# Nanobody design against a bacterial ribosome-associated protein

Target, a bacterial ribosome-associated protein (possibly a single domain of it): MDDVPIRDESIRLGQFLKLANLIDSGADAKGVIADGRVLVNGEVETRRGRQLRGGDVVAFDGRSARVAQSR

Starting nanobody, numbered sequentially along the chain: QVQLVESGGGLVQAGGSLRLSCAASGRTSDILRIGWFRQAPGKERESVAAIIVKSGRLHYADSVKGRFTISRDNSKNTVYLQMNSLKPEDTAVYYCAALVWLDRTTYLTEMYWGQGTQVTVSS

In silico complex, binder last:
């Protein structure tokens, strides 16, 4: 599981999925999240706007990434 | 490792109601999310309603809020979709689907699907 740094204090789940390459850059994050296939900290998350902070773990399709603060 | 069997689909007049059932068997204790998807001709499959098992939280697509209700029986092995005030645009194949843990330590999951049941709403 890779640590993926974010620029700000937090990032929205949909943005992080693309940033961490958990979905293809052209893929629709809204659909994947709404389908209930994305986990945040081991629980299904259906809100695309869920705010993630350092230490949060996102998983999709057998791949995972941890949010890291750049500061 | 999880089997899902749907029933209850059919033909119904607009404004009518149907109740879909999904019986789950196998490793049901590993289910994270169970619910319903639908796919209409020429459209992508979309989530309709789901139960997030750990929290008990319910999720509904905006297009069905207030008309559809997802529930489960006391055994938690059968999930229902009560569909009221049906519209022609609800016509689709409805699939029961469950997201299941394969390996909790690596966050590995898999979606299991039923065979689908046709719902046709005539005007």

All structures and shifts in binding described here are computed predictions, and none has been measured.

## 1. V53S

The first candidate makes the change V53S in CDR2, and the modelled interaction is about as strong as before. Neither valine nor serine keeps a steady contact with the target, which may be why a hydrophobic side chain and a small polar one serve equally well. The starting design remains the template, the design on which the next change is made.

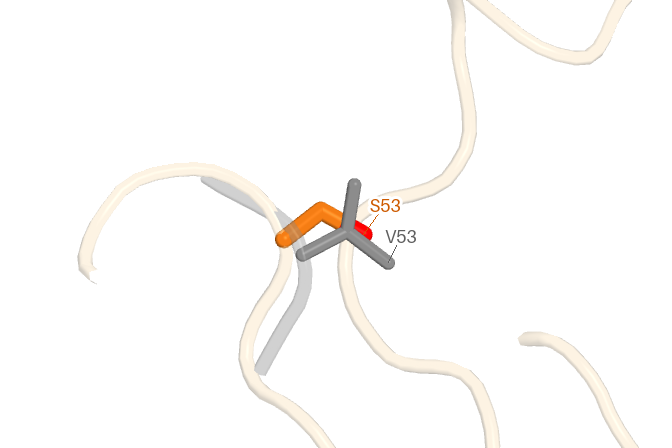
Close-up of V53S, with the old side chain gray and the new one orange; target residues, blue in these close-ups, are too distant to be drawn here. Dashes in these pictures mark polar contacts in a single prediction; the description keeps to bonds found in a majority of the models.

## 2. D30E

With D30E in CDR1, the predicted interaction holds level. Glutamate keeps the negative charge and adds a methylene group of reach, but like aspartate it finds no lasting partner on the target. The change is not carried forward.

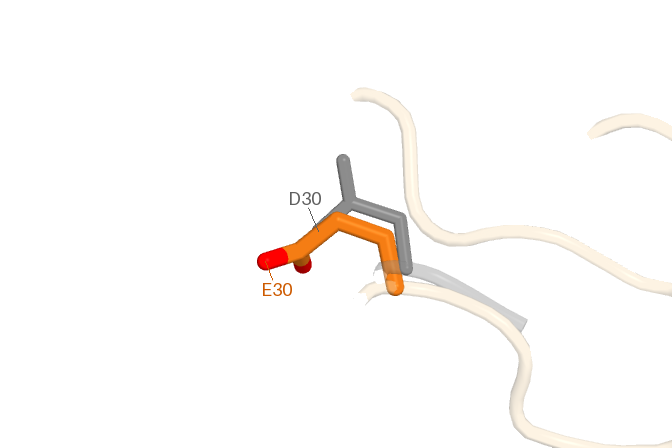
Close-up of D30E, with no target residue near enough to be drawn.

## 3. K54S

Changing CDR2 by K54S weakens the modelled interaction. The lysine has no steady target contact in this template, and the serine only grazes target E43, so the contacts do not explain the loss. One possibility is that lysine's positive charge attracts this acidic part of the target from a distance. The template keeps K54.

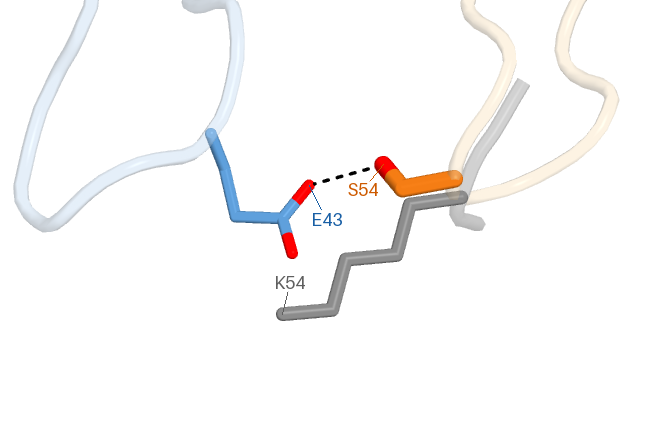
The K54S change, shown with target E43.

## 4. L99I

This candidate carries L99I in CDR3, and its modelled interaction is weaker. The original leucine lightly touches target G36, R37, L39 and V44. The isoleucine variant cannot be placed on the target with confidence, so its contacts are unknown. The two side chains have the same size and similar hydrophobicity, which suggests a problem of shape: isoleucine branches nearer the backbone and may fit the loop or the interface less well. L99 stays.

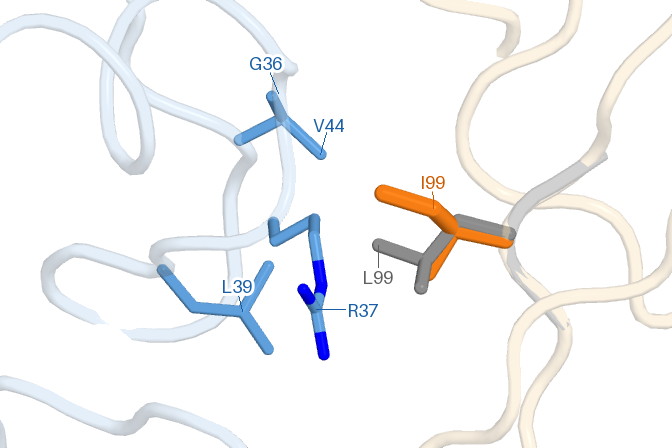
L99I laid onto the earlier design's pose, with target G36, R37, L39 and V44.

## 5. T106H

T106H, further along CDR3, makes the modelled interaction stronger. Threonine brushes target G62, whereas histidine makes an equally light contact with target S64. Elsewhere, binder R33 and framework residue F37 come to rest against target R37, and binder I52 settles against target G36.

The histidine's own contact seems too slight to account for the gain. Its larger ring may instead shift how the nanobody sits, letting other residues fit more closely. This candidate becomes the template.

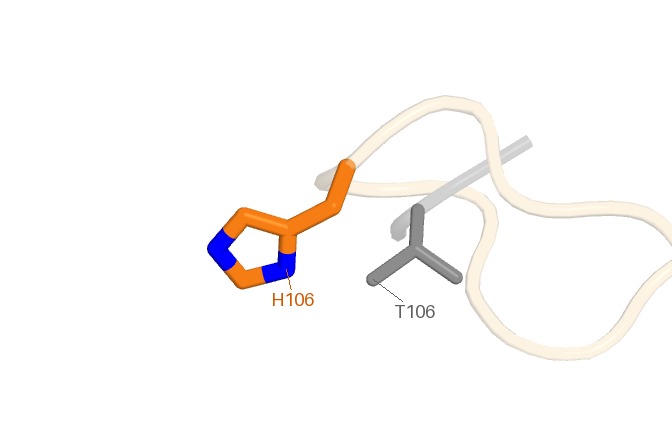
Close-up of T106H, with no target residue within drawing distance.

## 6. I52L

On the new template, I52L in CDR2 gives a weaker predicted interaction. Isoleucine lies against target G36, V44 and T46. Leucine keeps the contacts with G36 and V44 but loses T46. Moving the branch point appears to leave part of this patch uncovered, even though the side chain is no smaller. The template retains I52.

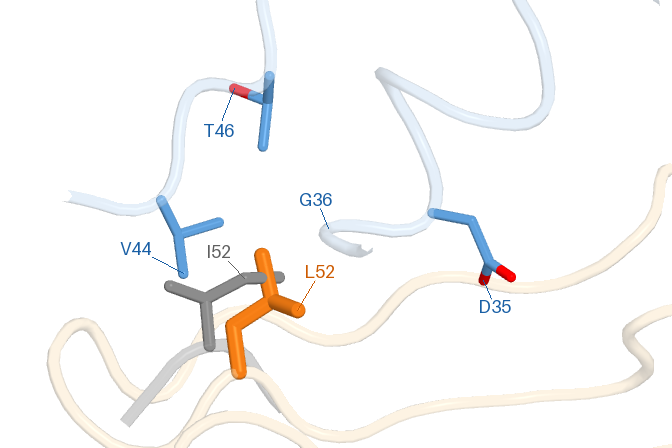
The I52L change beside target D35, G36, V44 and T46.

## 7. I52Y

An aromatic residue at the same position, I52Y, leaves the modelled interaction far weaker. In place of isoleucine's fit against target G36, V44 and T46, there is no reliable bound arrangement to inspect. Glycine has no side chain, so the binder probably comes close to the target backbone here, leaving little room for a tyrosine ring. The change is dropped.

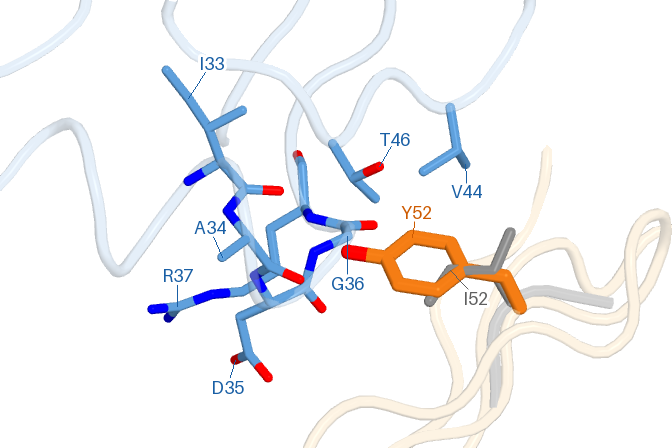
I52Y laid onto the earlier design's pose, with target residues including D35, G36, V44 and T46.

## 8. L32T

The next candidate tries L32T in CDR1, and the predicted interaction weakens sharply. Leucine makes a hydrophobic contact with target L39, on a strand. No dependable pose emerges for the threonine variant, so the explanation is tentative: its short side chain may be unable to span the gap to the target. The template is unchanged.

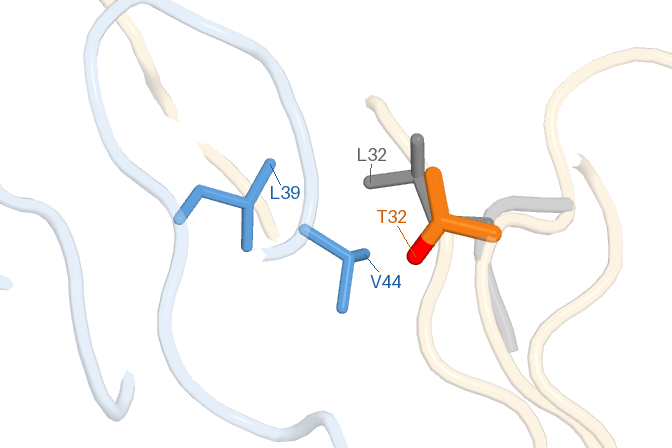
The L32T change, shown with target L39 and V44.

## 9. L99P

With L99P in CDR3, the modelled interaction becomes much weaker. In the current template the leucine leans on target R37, while the proline variant's position on the target is uncertain. Proline restricts the backbone and removes its amide hydrogen, which could distort the base of the loop. Together with L99I, this suggests that the position needs leucine's reach and tolerates little constraint near the backbone. L99 is kept.

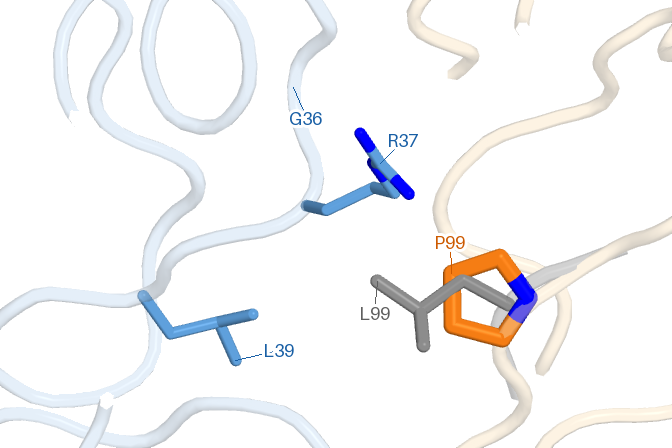
L99P laid onto the earlier design's pose, with target G36, R37 and L39.

## 10. A50L

A50L enlarges a small CDR2 side chain, and the modelled interaction gets weaker. Alanine only skims target D35, a helix residue, whereas leucine presses against it. Binder R33 loses its salt bridge to D35 and its close fit against target D35 and G36, gaining a hydrogen bond to the G36 backbone instead. Binder F37 also gains contact with target D35, and binder H59 with target T46.

The likely cost is that a hydrophobic group crowds the aspartate and displaces its charged partner, and the added contacts do not appear to compensate. The template keeps A50.

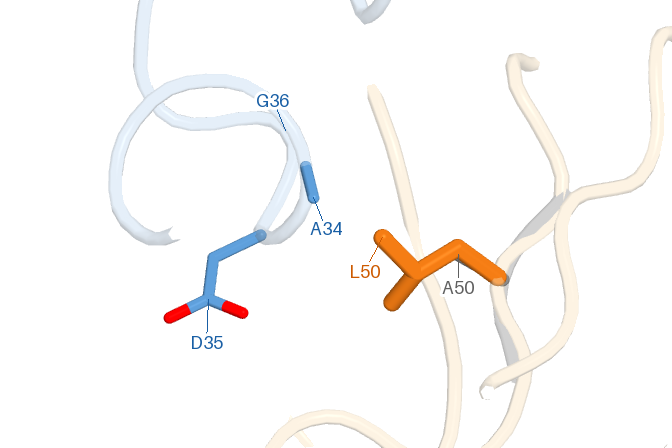
A50L with the old binder laid onto the new pose, alongside target A34, D35 and G36.

## 11. L32R

L32R puts a long, positively charged side chain in CDR1, and the modelled interaction becomes far stronger. Where leucine rested on target L39, arginine forms a hydrogen bond to the backbone of target G42 and a salt bridge with target E43. Binder L99 picks up contact with target L39, so that hydrophobic residue still has a partner.

Some contacts are lost. Binder K54 gives up the salt bridge it had in the template with target E43, binder R33 fits less closely against target D35, and binder F37 no longer lies against target R37. Arginine's pairing with the target loop probably outweighs these losses. The contrast with L32T suggests that polarity alone is insufficient here, and that length and charge matter. The template now carries L32R and T106H.

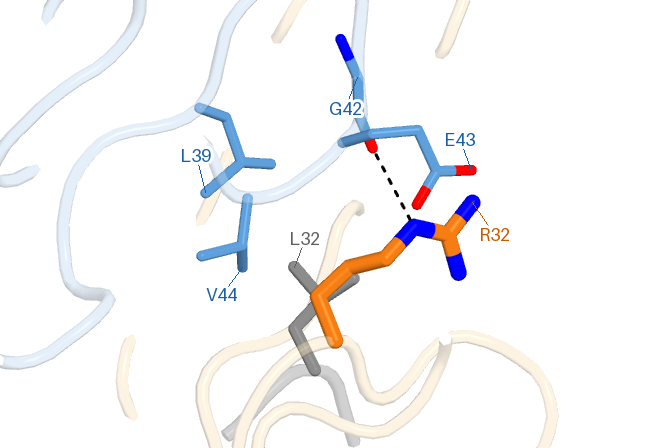
The L32R change among target L39, G42, E43 and V44.

## 12. T109Q

Introducing T109Q in CDR3 makes no appreciable difference to the predicted interaction. Threonine has only glancing contacts with target L39, A59 and G62. Glutamine hydrogen-bonds to the backbone of target R37 and F60 and lies against A59 and F60. Binder W101 also gains contact with target L39 and A59, while binder I52 loses target G36.

The richer contacts bring no net benefit, perhaps because the new hydrogen bonds only repay the cost of taking polar groups out of water. The template stays as it is, with T109.

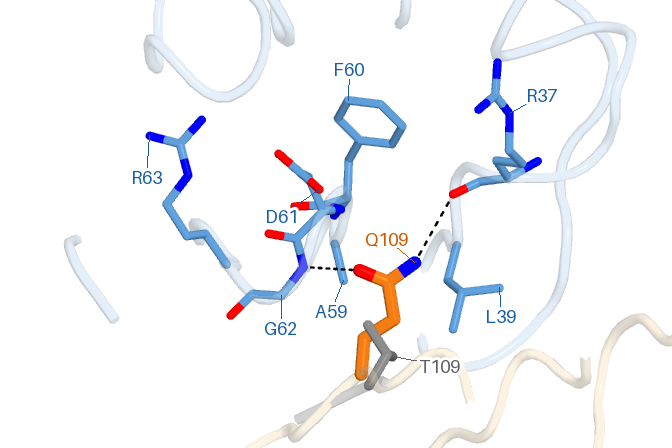
The T109Q change, with target residues including R37, L39, A59, F60 and G62.

## 13. W101L

Reducing the bulk of CDR3 with W101L strengthens the modelled interaction. Tryptophan and leucine both sit against target G42, so the visible differences lie elsewhere in the loop. Binder H106 gains a backbone hydrogen bond to target S64, and binder Y107 gains contact with target G42. A plausible reading is that the smaller side chain keeps the local contact while letting its neighbours settle closer. W101L joins L32R and T106H in the template.

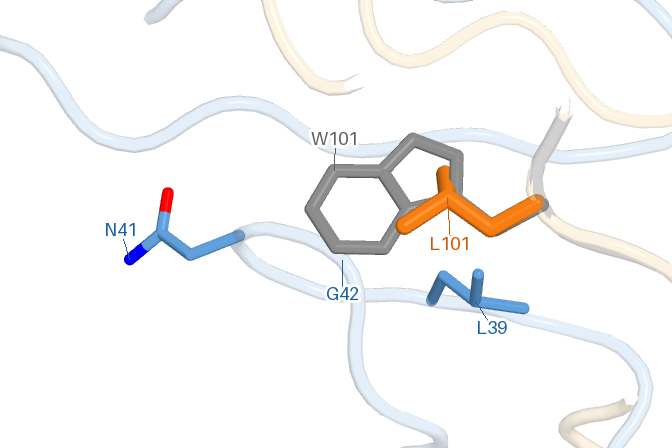
The W101L change next to target L39, N41 and G42.

## 14. R33T

The candidate with R33T in CDR1 has a far weaker modelled interaction. Arginine forms a salt bridge with target D35, hydrogen-bonds to its backbone, and lies along target G36 and R37, despite the like charge of R37. Threonine touches G36 and hydrogen-bonds to its backbone but does not engage D35.

Neighbouring binder R32 also loses its hydrogen bond to target G42 and its contacts with target E43. Binder K54 regains a salt bridge to E43, and binder L101 meets target L39, but the loss of both arginines' charge pairs seems to dominate. R33 stays.

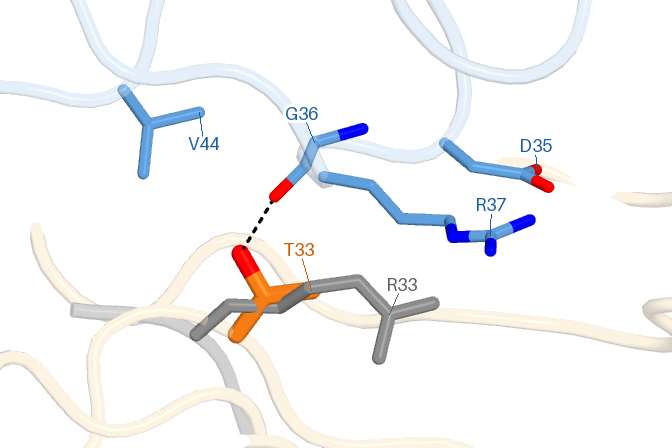
The R33T change, shown with target D35, G36, R37 and V44.

## 15. I52P

When CDR2 takes I52P, the predicted interaction weakens. Isoleucine covers target G36 and V44 in this template, while proline reaches only V44, and binder R57 loses contact with target T46. Since leucine and tyrosine also fall short here, the patch appears to favor isoleucine's particular size and shape. The change is not kept.

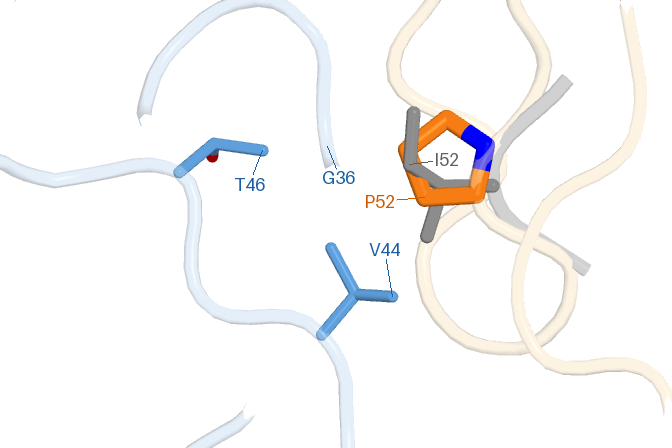
The I52P change beside target G36, V44 and T46.

## 16. R33L

R33L places a hydrophobic residue in CDR1, and the modelled interaction is much weaker than the template's. Leucine rests against target G36 and V44 but cannot replace arginine's salt bridge and hydrogen bond with target D35. Binder framework residue S47 trades its hydrogen bond to D35 for simple contact, binder R32 fits less closely against target E43, and binder I52 loses target G36.

Binder K54 gains a salt bridge with target E43, and binder H59 a hydrogen bond to the backbone of target A34. As with threonine, such gains apparently cannot make up for leaving D35 without its positive partner. The template keeps R33.

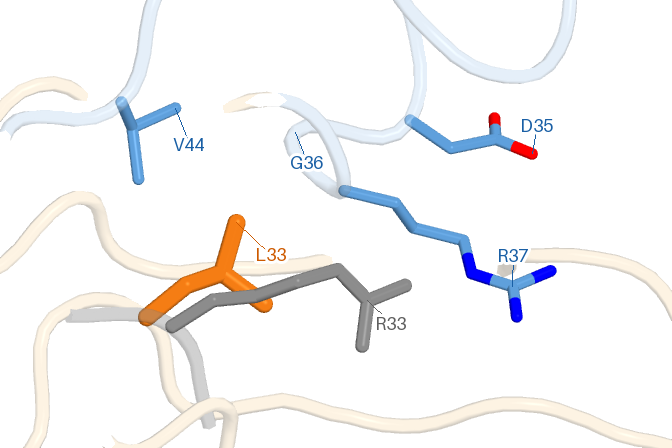
The R33L change among target D35, G36, R37 and V44.

## 17. R33Y

With R33Y at the same CDR1 position, the predicted interaction weakens greatly. The variant yields no trustworthy pose, so its contacts cannot be compared with arginine's. Tyrosine is large and can donate a hydrogen bond, but it has no positive charge to pair with target D35. That lack, shared with threonine and leucine, is the simplest explanation for all three results. The template is unchanged.

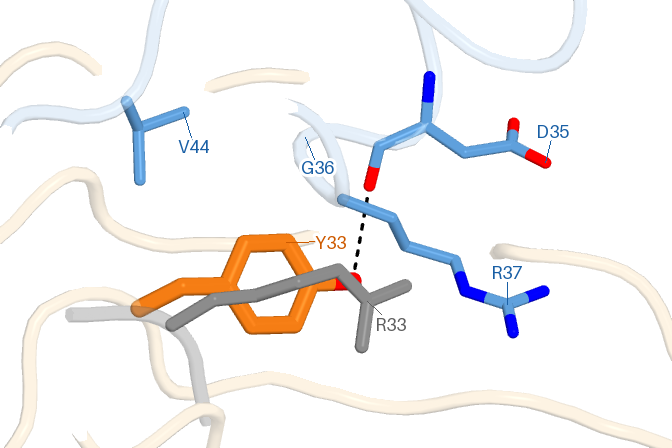
The R33Y change, with target D35, G36, R37 and V44 drawn.

## The resulting design

The best design is candidate 13, which combines L32R, W101L and T106H. Its modelled interaction is far stronger than that of the starting nanobody, and its interface is predicted with confidence.

Final sequence: QVQLVESGGGLVQAGGSLRLSCAASGRTSDIRRIGWFRQAPGKERESVAAIIVKSGRLHYADSVKGRFTISRDNSKNTVYLQMNSLKPEDTAVYYCAALVLLDRTHYLTEMYWGQGTQVTVSS

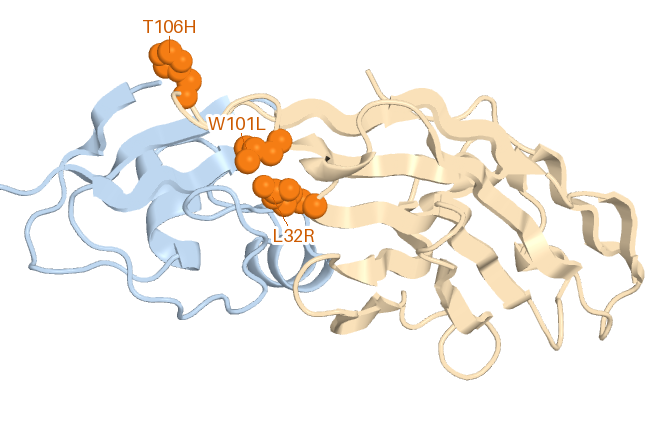
The whole final complex, with the target pale blue, the binder pale orange and the side chains that differ from the start as orange spheres.

## What this target wants from a binder

The predictions favor long, positively charged side chains at binder positions 32 and 33, each pairing with an acidic residue and hydrogen-bonding to the target backbone. R32 engages target E43 and G42. R33 engages target D35, which also accepts hydrogen bonds from binder S47 and H59.

Around these charges, they favor medium-sized aliphatic residues of particular shapes: binder I52 against target G36 and V44, binder L99 against target R37 and L39, and binder L101 against target G42. Histidine is preferred to threonine at binder position 106, which makes a backbone hydrogen bond to target S64. Binder Y107 lies against target N41, G42 and V57, and binder R57 against target T46, though neither is varied here. Lysine is preferred to serine at binder position 54, beside target E43.

The predictions argue against removing the binder's charge at 33, shortening 32 to threonine, crowding target D35 with leucine at 50, or reshaping 52 and 99, even with an isomer. The changes tried at 30, 53 and 109 leave predicted binding about the same, and T109Q shows that extra contacts alone need not improve a design.